The starting design was an antibody Fv, a paired heavy and light variable domain, modelled against a plasmid stabilization system protein from Anaerovibrio.

Target sequence: MKYTVIVSPNAKEQLVTKAAELTIVQDEALGQKFIDAFISGKESLENMPERGARRLKYLPPMYRLIPFWLHLWLVYRVNKKEKVVYIDLVLDDRSDYGSLFDT

Starting design: VH: QVQLQQWGAGLLKPSETLSLTCAVYGGDSDYYTWSWIRQPPGKGLEWIGEIDVNGDSAYNPSLKSRVTISVDTSKNQFSLKLSSVTAADTAVYYCARVGAMIFGNRKVNWGQGTLVTVSS VL: DVVMTQSPLSLPVTPGEPASISCRSSQSLVGLSGKSSLDWYLQKPGQSPQLLIYLGSKRASGVPDRFSGSGSGTDFTLKISRVEAEDVGVYYCMQILQVPPTFGQGTKVEIK

A model of the two together, with the target as the first chain:
């Protein structure tokens, strides 16, 4: 049974920005590979979305994450009753996000 | 605590393949990426590439056609192969392990370095 | 590639005096987090590089508080408030935002 996967406006903006960056700084082929990796990661959440780790002590407890690109992770939450996954953020594992999630 | 130990042949002829291995001792099972960085004698640092536990890798475009980085998670080892070496590849080669800050892991550890000399 | 330019390249210092090293990138290092993806390393004579500062301004574990980093975007500064003899070596800035990650040329700090 498949989940519907919804990408938030914030996550979409992050993805568009990164794809444009890769295209401009490197080349169009790398930008396209990034987009394809995201699509693959997004589609993978249609099945068994509860597999993503909830290992981040400073994230709200409903958030899970999976890798989709080197250093980059899709951060999402699962509504099991509605069969919906919300991808809310893209995080870079080389950064400290604790202050952003603490009030 | 955590130690990264490197080994491999230190003297090569032109056209040979450089092969180095790095092992992690005393580490934990957290998520890491592993990198290779080189430093020609008396010069600055150049990033070669990196790999994670899933085999996802990135390479310096200047070297990408000649470089392969691989990981053996069962042995906590990762390796560098650089084909078709020339004198320009003479350098000290370092392995490094970098924790994922997203998981609260700020660890960065470097190996001792291995001088690789490519003869003329 | 992102070009990282350090100045000065050589910095003779007197122990107890402050020191300052500049690093400039050819493009913004502000990542998806809104933070700057810039590290500072020290390579002491005969040793491997060791991390001093990450994300432009945060001290790595075990790094004395006489070391501080500041700046964002394209212009970054490493300061040592009071130089000690053990601080000699080559300091590198490194950007990790873009592939390939790139280093500055290095700043050699030595006692006069």
């Amino acid at each position: 049974m498949k989940y519907t996967v919804i990408v938030s406006p914030n996550a979409k903006e992050q993805l568009v920005t990164k794809a444009a960056e890769l295209t401009i700084v490197q080349d169009e082929a790398l930008g396209q590979k990034f987009i394809d990796a995201f699509i693959s990661g997004k589609e993978s959440l249609e099945n068994m979305p509860e597999r993503g780790a909830r290992r981040l002590k400073y994230l709200p407890p409903m958030y899970r994450l999976i890798p989709f690109w080197l250093h980059l992770w899709l951060v999402y939450r699962v509504n099991k009753k509605e069969k919906v996954v919300y991808i809310d953020l893209v995080l870079d594992d080389r950064s400290d996000y604790g202050s952003l999630f603490d009030t | 605590q955590v130690q990264l130990q490197q080994w491999g042949a230190g003297l090569l002829k032109p056209s040979e393949t450089l092969s180095l291995t790095c092992a992690v001792y005393g580490g934990d099972s957290d998520y890491y990426t592993w990198s290779w960085i080189r430093q020609p004698p008396g010069k600055g640092l150049e990033w070669i590439g990196e790999i994670d536990v899933n085999g996802d890798s990135a390479y310096n475009p200047s070297l990408k056609s000649r470089v392969t980085i691989s990981v053996d998670t069962s042995k906590n080892q990762f390796s560098l192969k650089l084909s078709s070496v020339t004198a320009a590849d003479t350098a000290v080669y370092y392995c490094a392990r970098v924790g994922a800050m997203i998981f609260g892991n700020r660890k960065v550890n470097w190996g001792q370095g291995t001088l690789v000399t490519v003869s003329s | 590639d992102v070009v990282m330019t350090q100045s000065p390249l050589s910095l003779p210092v007197t122990p107890g005096e402050p020191a300052s090293i500049s690093c400039r990138s050819s493009q913004s290092l502000v990542g998806l987090s809104g933070k700057s993806s810039l590290d500072w390393y020290l390579q002491k004579p005969g040793q491997s590089p060791q991390l001093l500062i990450y994300l432009g301004s945060k001290r790595a574990s075990g790094v004395p508080d006489r070391f501080s980093g500041s700046g964002s975007g394209t212009d970054f500064t490493l300061k040592i408030s009071r130089v000690e003899a053990e601080d000699v070596g080559v300091y590198y800035c490194m950007q990790i935002l873009q592939v390939p990650p790139t280093f500055g040329q290095g700043t050699k700090v030595e006692i006069k």

Every structure and every verdict on binding here came from computation, with nothing measured in the laboratory. Binder residues carry the prefix H: or L: for the heavy or light chain, and target residues have none. Numbering runs sequentially along each chain and follows no antibody scheme.

CDR-H3 sat in the middle of the interface. H:I102 and H:F103 lay against a largely hydrophobic surface formed by L56, L65, W73 and Y97, while the loop's backbone hydrogen-bonded to Y58 and D93. On one side, CDR-H1 and CDR-H2 met L70, H71 and W73, and H:D30 paired with R55. On the other, the light chain met the loop from R94 to D96, where L:K58, along with the heavy chain's H:R106, formed salt bridges with D96. Each candidate was compared with the parent sequence, meaning the best design up to that point.

H:I102Y, in CDR-H3, was predicted to weaken binding. The isoleucine had rested against L56, D93 and Y97, with its backbone bonded to Y58 and D93. With tyrosine, the complex could not be modelled reliably. A long, flat ring with a polar tip may have been a poor match for a site occupied by a compact branched side chain.

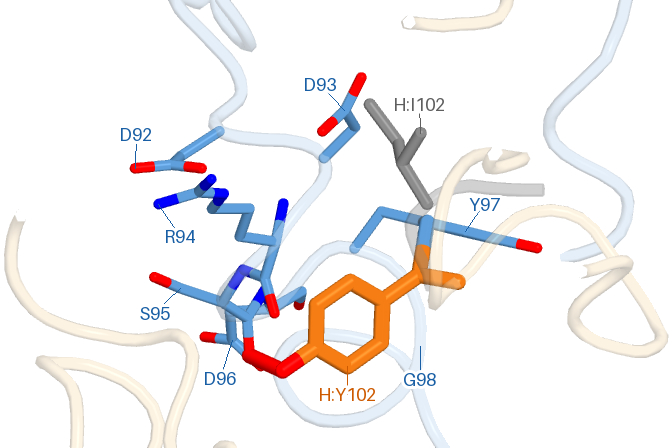
H:I102Y beside target residues D92 to G98, with the old side chain in gray, the new one in orange and the target's residues in blue. Dashes in these pictures mark polar contacts in a single prediction; only those that persist from model to model count as bonds in the text.

In CDR-L2, L:K58H was predicted to be damaging. The lysine had formed a salt bridge with D96, and the histidine candidate had no dependable pose. Histidine is shorter and mostly uncharged at neutral pH, so it probably could not replace that pairing.

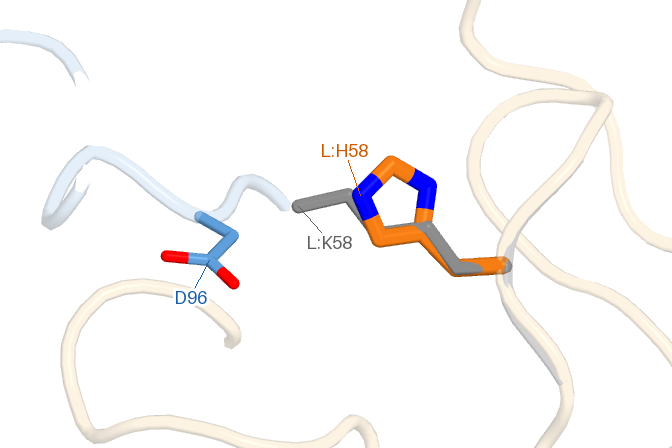
L:K58H and target D96, with the candidate laid onto the parent's pose.

Weaker binding was also the prediction for L:V99I, in CDR-L3. The valine had made no consistent contact with the target, yet adding a methylene group left the binder's placement uncertain. The contacts did not explain this result.

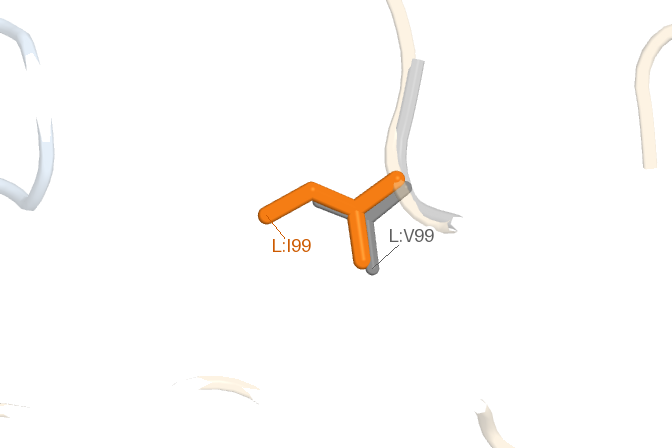
L:V99I laid onto the parent's pose, with no target residue near enough to be drawn.

H:N54L in CDR-H2 and H:A100Y in CDR-H3 were together predicted to be damaging. The asparagine had only grazed P67, and the alanine had sat against D93. No trustworthy pose emerged for the pair. Crowding by a tyrosine in the space of a methyl group was a plausible cause, but neither substitution was tested alone.

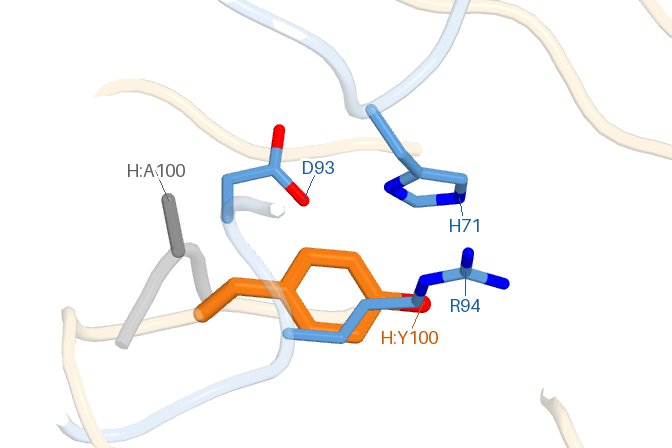
H:A100Y near target H71, D93 and R94, with the candidate laid onto the parent's pose.

The CDR-H1 substitution H:T33S was predicted to weaken binding. Threonine had packed against H71, whereas the serine candidate could not be placed with confidence. Serine keeps the hydroxyl and lacks the methyl group, which suggested that the methyl helped to fill the interface or steady the loop.

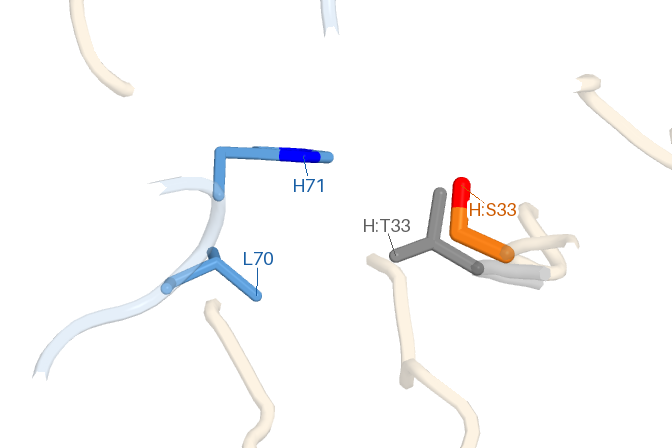
H:T33S next to target L70 and H71.

H:D56N, in CDR-H2, was predicted to be advantageous. The aspartate had scarcely reached L70, but the asparagine settled against both W69 and L70. Nearby, H:Y31 and H:T33 also came into contact with L70, and H:Y31 gained a hydrogen bond to its backbone. A neutral amide is easier to bury than a carboxylate, which may have let the heavy chain close in on this hydrophobic patch. This candidate became the parent sequence.

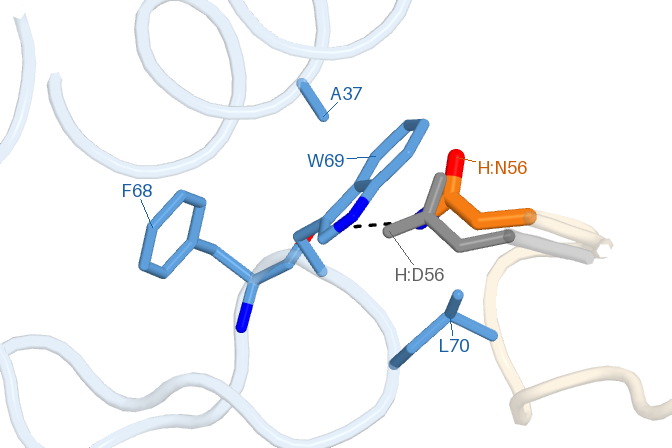
H:D56N with target A37, F68, W69 and L70, the old binder laid onto the new pose.

In the same loop, H:I51V was predicted to be tolerated, with no real change in binding. Both side chains were at the very edge of contact with L70, so the shortening probably cost little. The backbone bond between H:I102 and D93 and the contact of H:F103 with R55 disappeared without evident penalty. The parent sequence was kept.

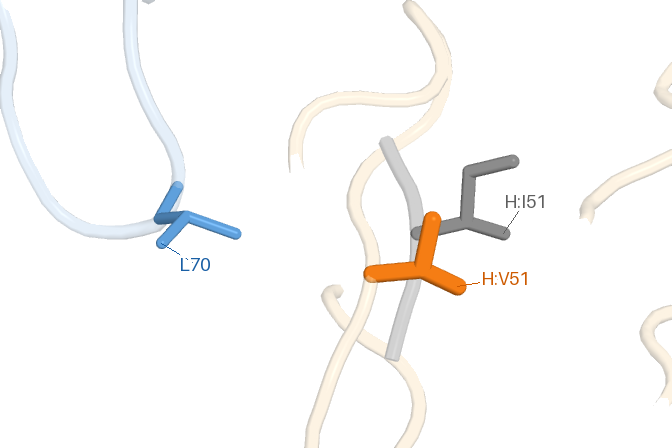
H:I51V near target L70.

Combining H:N56T in CDR-H2 with L:L55I in CDR-L2 was predicted to weaken binding. Threonine still lay against W69 and L70, while the isoleucine drew back from D96, which the leucine had contacted. H:I102 gained contact with W73, but H:Y31 lost its hold on L70, and neither it nor H:D52 remained hydrogen-bonded to that residue's backbone. The looser grip on L70 was a likely cause, though it could not be assigned to either substitution.

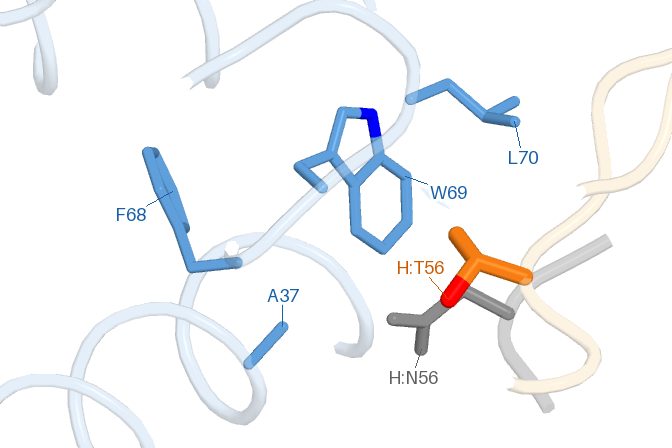
H:N56T among target A37, F68, W69 and L70.

For L:I96L, in CDR-L3, the predicted effect was neutral. Leucine packed against R94 and hydrogen-bonded to it through the backbone, just as isoleucine had. Elsewhere, H:I102 reached W73 and H:N56 slipped off L70. The side chain's branching seemed unimportant here, and the substitution was not carried forward.

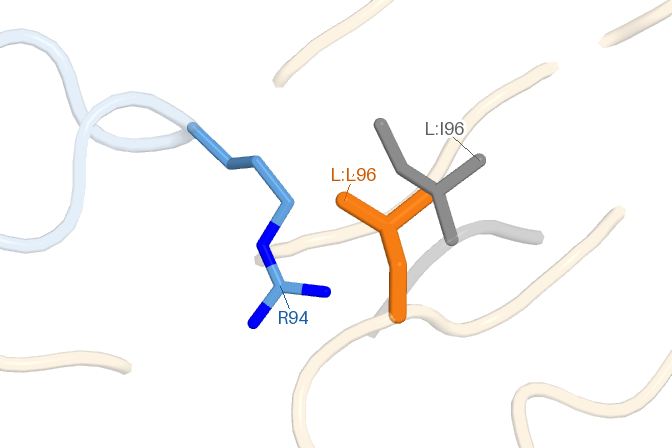
L:I96L beside target R94.

H:Y31L in CDR-H1, paired with L:L55Y in CDR-L2, was predicted to be damaging. The heavy-chain tyrosine had spanned P67, L70 and W73 and bonded to the backbone of L70, whereas leucine retained only P67. The new light-chain tyrosine did more than the leucine it replaced, covering R94, S95 and D96 and hydrogen-bonding to the backbone of S95 and D96. Contacts of H:N56 with L70 and H:M101 with S95 were lost. The heavy-chain losses may have outweighed the light-chain gains, but the two effects were not separated.

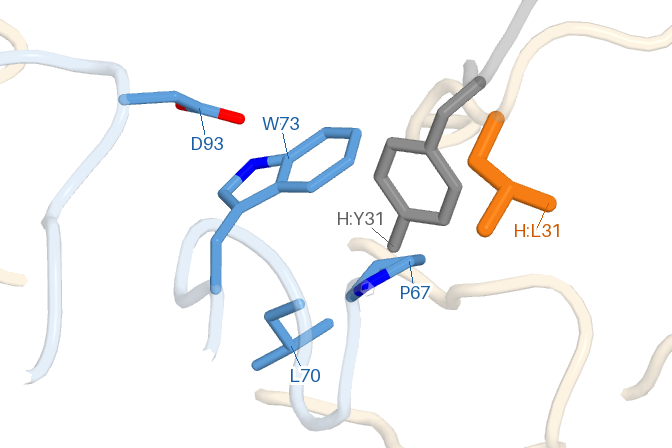
H:Y31L with target P67, L70, W73 and D93.

L:I96D, in CDR-L3, was predicted to be tolerated. The backbone hydrogen bond to R94 survived, and a salt bridge with the arginine replaced the packing. Predicted binding stayed about level, perhaps because the ion pair only repaid the cost of stripping water from the charges. The parent sequence kept its isoleucine.

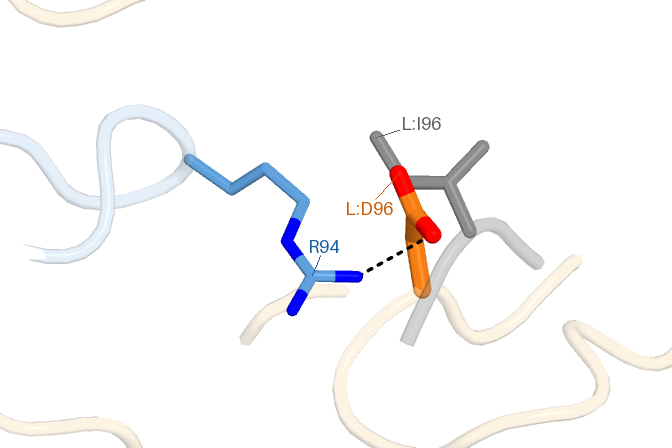
L:I96D beside target R94.

Little change in binding was predicted for L:L55V, in CDR-L2. Valine kept the leucine's contact with D96 and added S95. H:I102 and H:F103 picked up W73 and A53 respectively, while the packing of H:E50 on H71 and the backbone bond from H:I102 to D93 were lost. These shifts apparently balanced out, and the substitution was not retained.

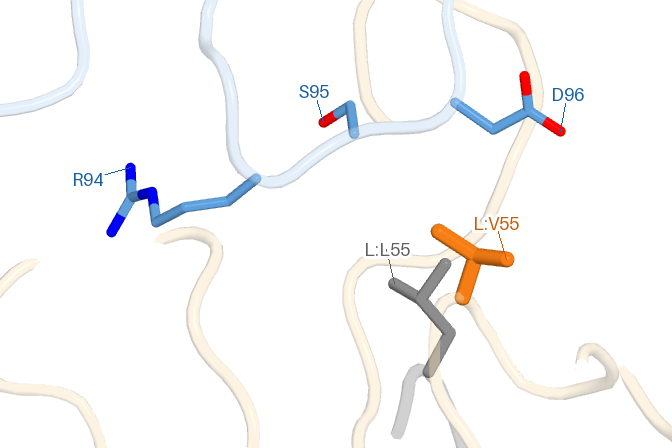
L:L55V alongside target R94, S95 and D96.

H:Y31R, in CDR-H1, was predicted to weaken binding. Arginine still reached P67 and W73, but it gave up the tyrosine's packing and hydrogen bond with L70. The H:D30 salt bridge to R55 and the packing of H:E50 on H71 also went, although H:I102 gained W73. A flexible, charged chain seemed a poor stand-in for a ring that could lie on hydrophobic neighbours and bond to the backbone at once.

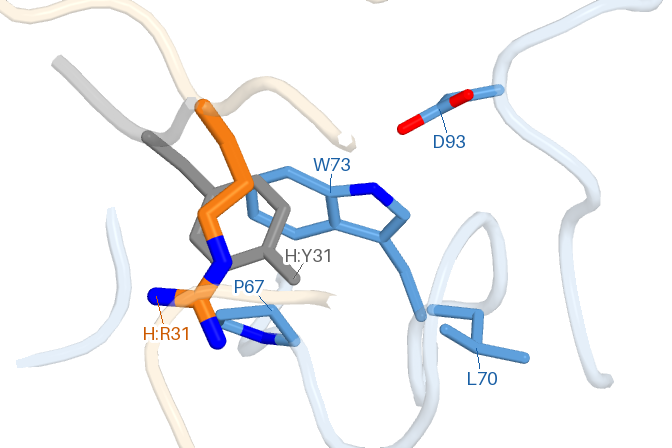
H:Y31R with target P67, L70, W73 and D93.

The candidate carrying H:T33R in CDR-H1 and L:S33W in CDR-L1 was predicted to bind more weakly. Arginine kept the threonine's contacts with L70 and H71 and added a salt bridge to D93. Tryptophan exchanged the serine's hydrogen bond to S95 for packing against L100. Meanwhile, H:E50 lost both its hydrogen bond and its packing with H71. The bulky arginine may have disturbed that neighbour, though the tryptophan could also have been responsible for the outcome.

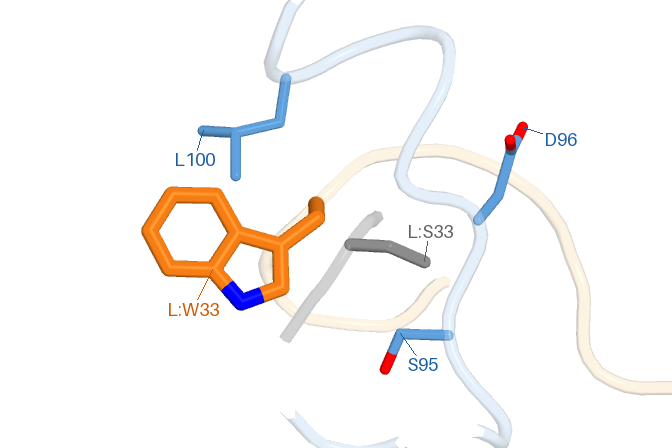
L:S33W near target S95, D96 and L100.

H:D52R, in CDR-H2, was predicted to be severely damaging. The aspartate had nestled against L70 and hydrogen-bonded to its backbone, and with arginine no reliable pose was found. The substitution reversed the charge, added considerable length and replaced a hydrogen-bond acceptor with a donor. Any of these could have disrupted the close fit around L70.

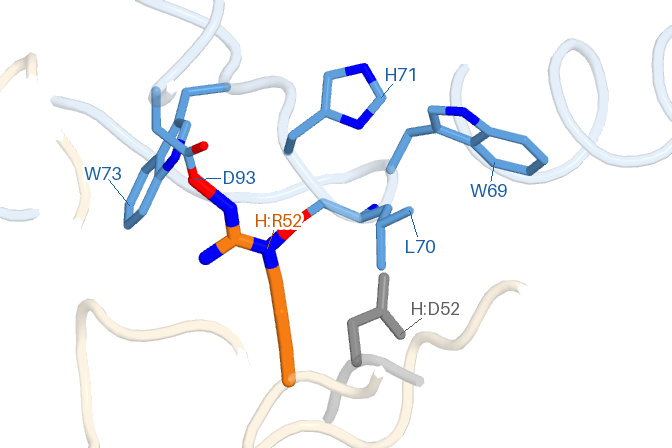
H:D52R amid target W69, L70, H71, W73 and D93.

H:A58V, also in CDR-H2, was predicted to strengthen binding. Alanine had barely reached L70, whereas valine packed against both L30 and L70. L:V99 now met V25 and H:I102 met W73, while H:N56 left L70 and the backbone bond between H:I102 and D93 was lost. The extra methyl groups probably filled a hydrophobic gap between the target's two leucines. This candidate, which retained H:D56N, became the parent sequence.

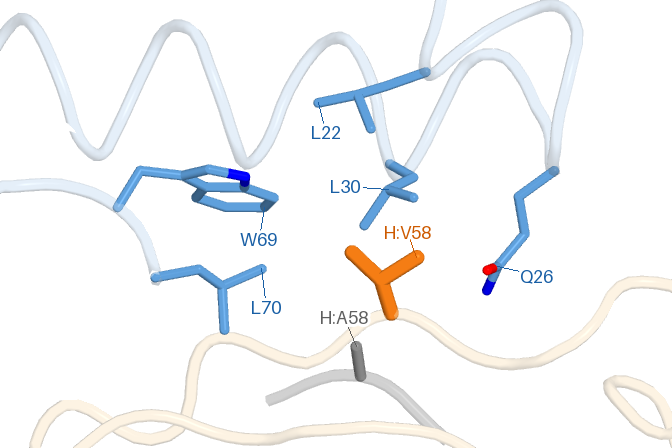
H:A58V with target L22, Q26, L30, W69 and L70.

In CDR-H1, H:Y31P was predicted to be damaging. Proline touched only W73, giving up the tyrosine's contacts with P67 and L70 and its hydrogen bond to the L70 backbone. It may also have constrained the loop. Like leucine and arginine before it, proline failed to engage L70, which pointed to the tyrosine's reach and hydroxyl as its useful features.

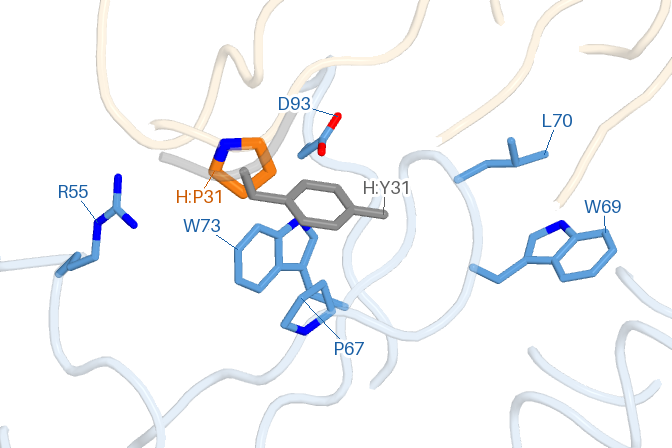
H:Y31P with target R55, P67, W69, L70, W73 and D93.

L:S33R in CDR-L1 and L:V99Y in CDR-L3 were jointly predicted to be advantageous. The serine had by then only brushed D96 and S99, and arginine extended to pack against S99 and L100. The valine had contacted V25, while tyrosine covered L22 and V25 and hydrogen-bonded to H71. L:S37 gained a bond to the backbone of R94. In exchange, the H:D30 salt bridge with R55 was lost, as were the packing of H:A100 and the backbone bond of H:M101 with D93. The longer side chains probably helped by reaching helical surfaces that the short ones had left uncovered, but neither could be credited alone. Both were carried forward.

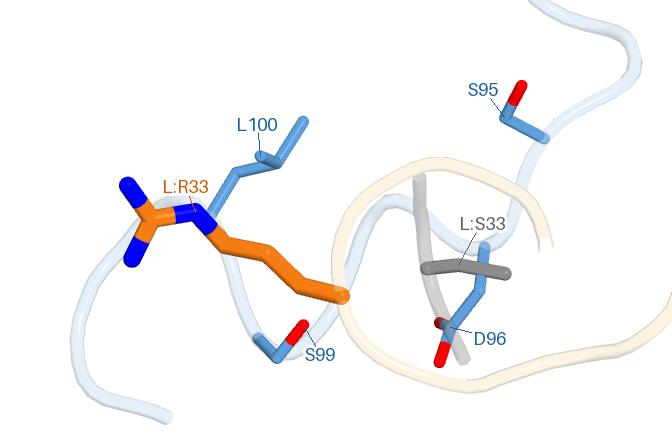
L:S33R near target S95, D96, S99 and L100.

That candidate was the best design overall. It differed from the start by H:D56N, H:A58V, L:S33R and L:V99Y, had a confidently modelled interface, and was predicted to bind far more strongly than the starting design.

Final design: VH: QVQLQQWGAGLLKPSETLSLTCAVYGGDSDYYTWSWIRQPPGKGLEWIGEIDVNGNSVYNPSLKSRVTISVDTSKNQFSLKLSSVTAADTAVYYCARVGAMIFGNRKVNWGQGTLVTVSS VL: DVVMTQSPLSLPVTPGEPASISCRSSQSLVGLRGKSSLDWYLQKPGQSPQLLIYLGSKRASGVPDRFSGSGSGTDFTLKISRVEAEDVGVYYCMQILQYPPTFGQGTKVEIK

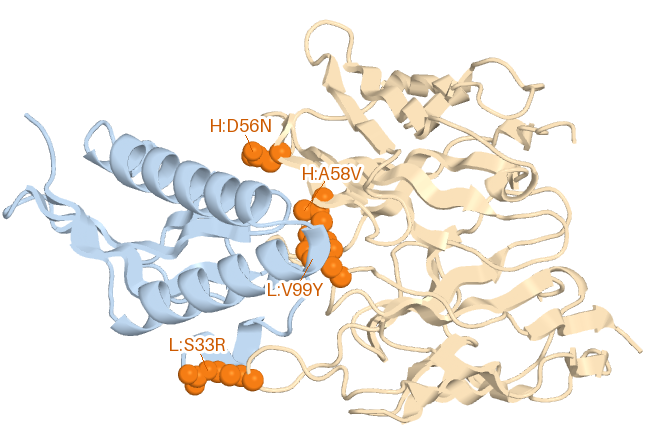
The whole final complex, with the target in pale blue, the binder in pale orange and the side chains that differ from the start as orange spheres.

The predictions favored, above all, a close fit around the target's L70 and W69. That meant tyrosine at H:31 and aspartate at H:52, both bonded to the L70 backbone, with threonine at H:33, a neutral asparagine at H:56 and a small hydrophobic valine at H:58 reaching toward L30. The other anchor was hydrophobic. In the final model, H:I102 lay against Y58, L65, W73 and L91, and H:F103 against A53, L56 and W73.

Around that core, the predictions favored tyrosine at L:99, facing L22, V25 and H71, in combination with arginine at L:33, facing S99 and L100. The final interface also reached V25 and Q26 through H:Y59, H:P61 and H:K64, and H:E50 paired with R94, although these positions were never varied. Lysine was preferred to histidine at L:58, at least in the starting design. There was latitude for valine at H:51 or L:55, and for leucine or aspartate at L:96.

The predictions argued against replacing H:Y31, trimming H:T33 to serine, putting tyrosine at H:102 or isoleucine at L:99 and, most strongly, placing arginine at H:52. New salt bridges accompanied no predicted gain when a substituted residue formed them directly. The designs that advanced had instead extended their packing over the target's hydrophobic surface while keeping hold of L70.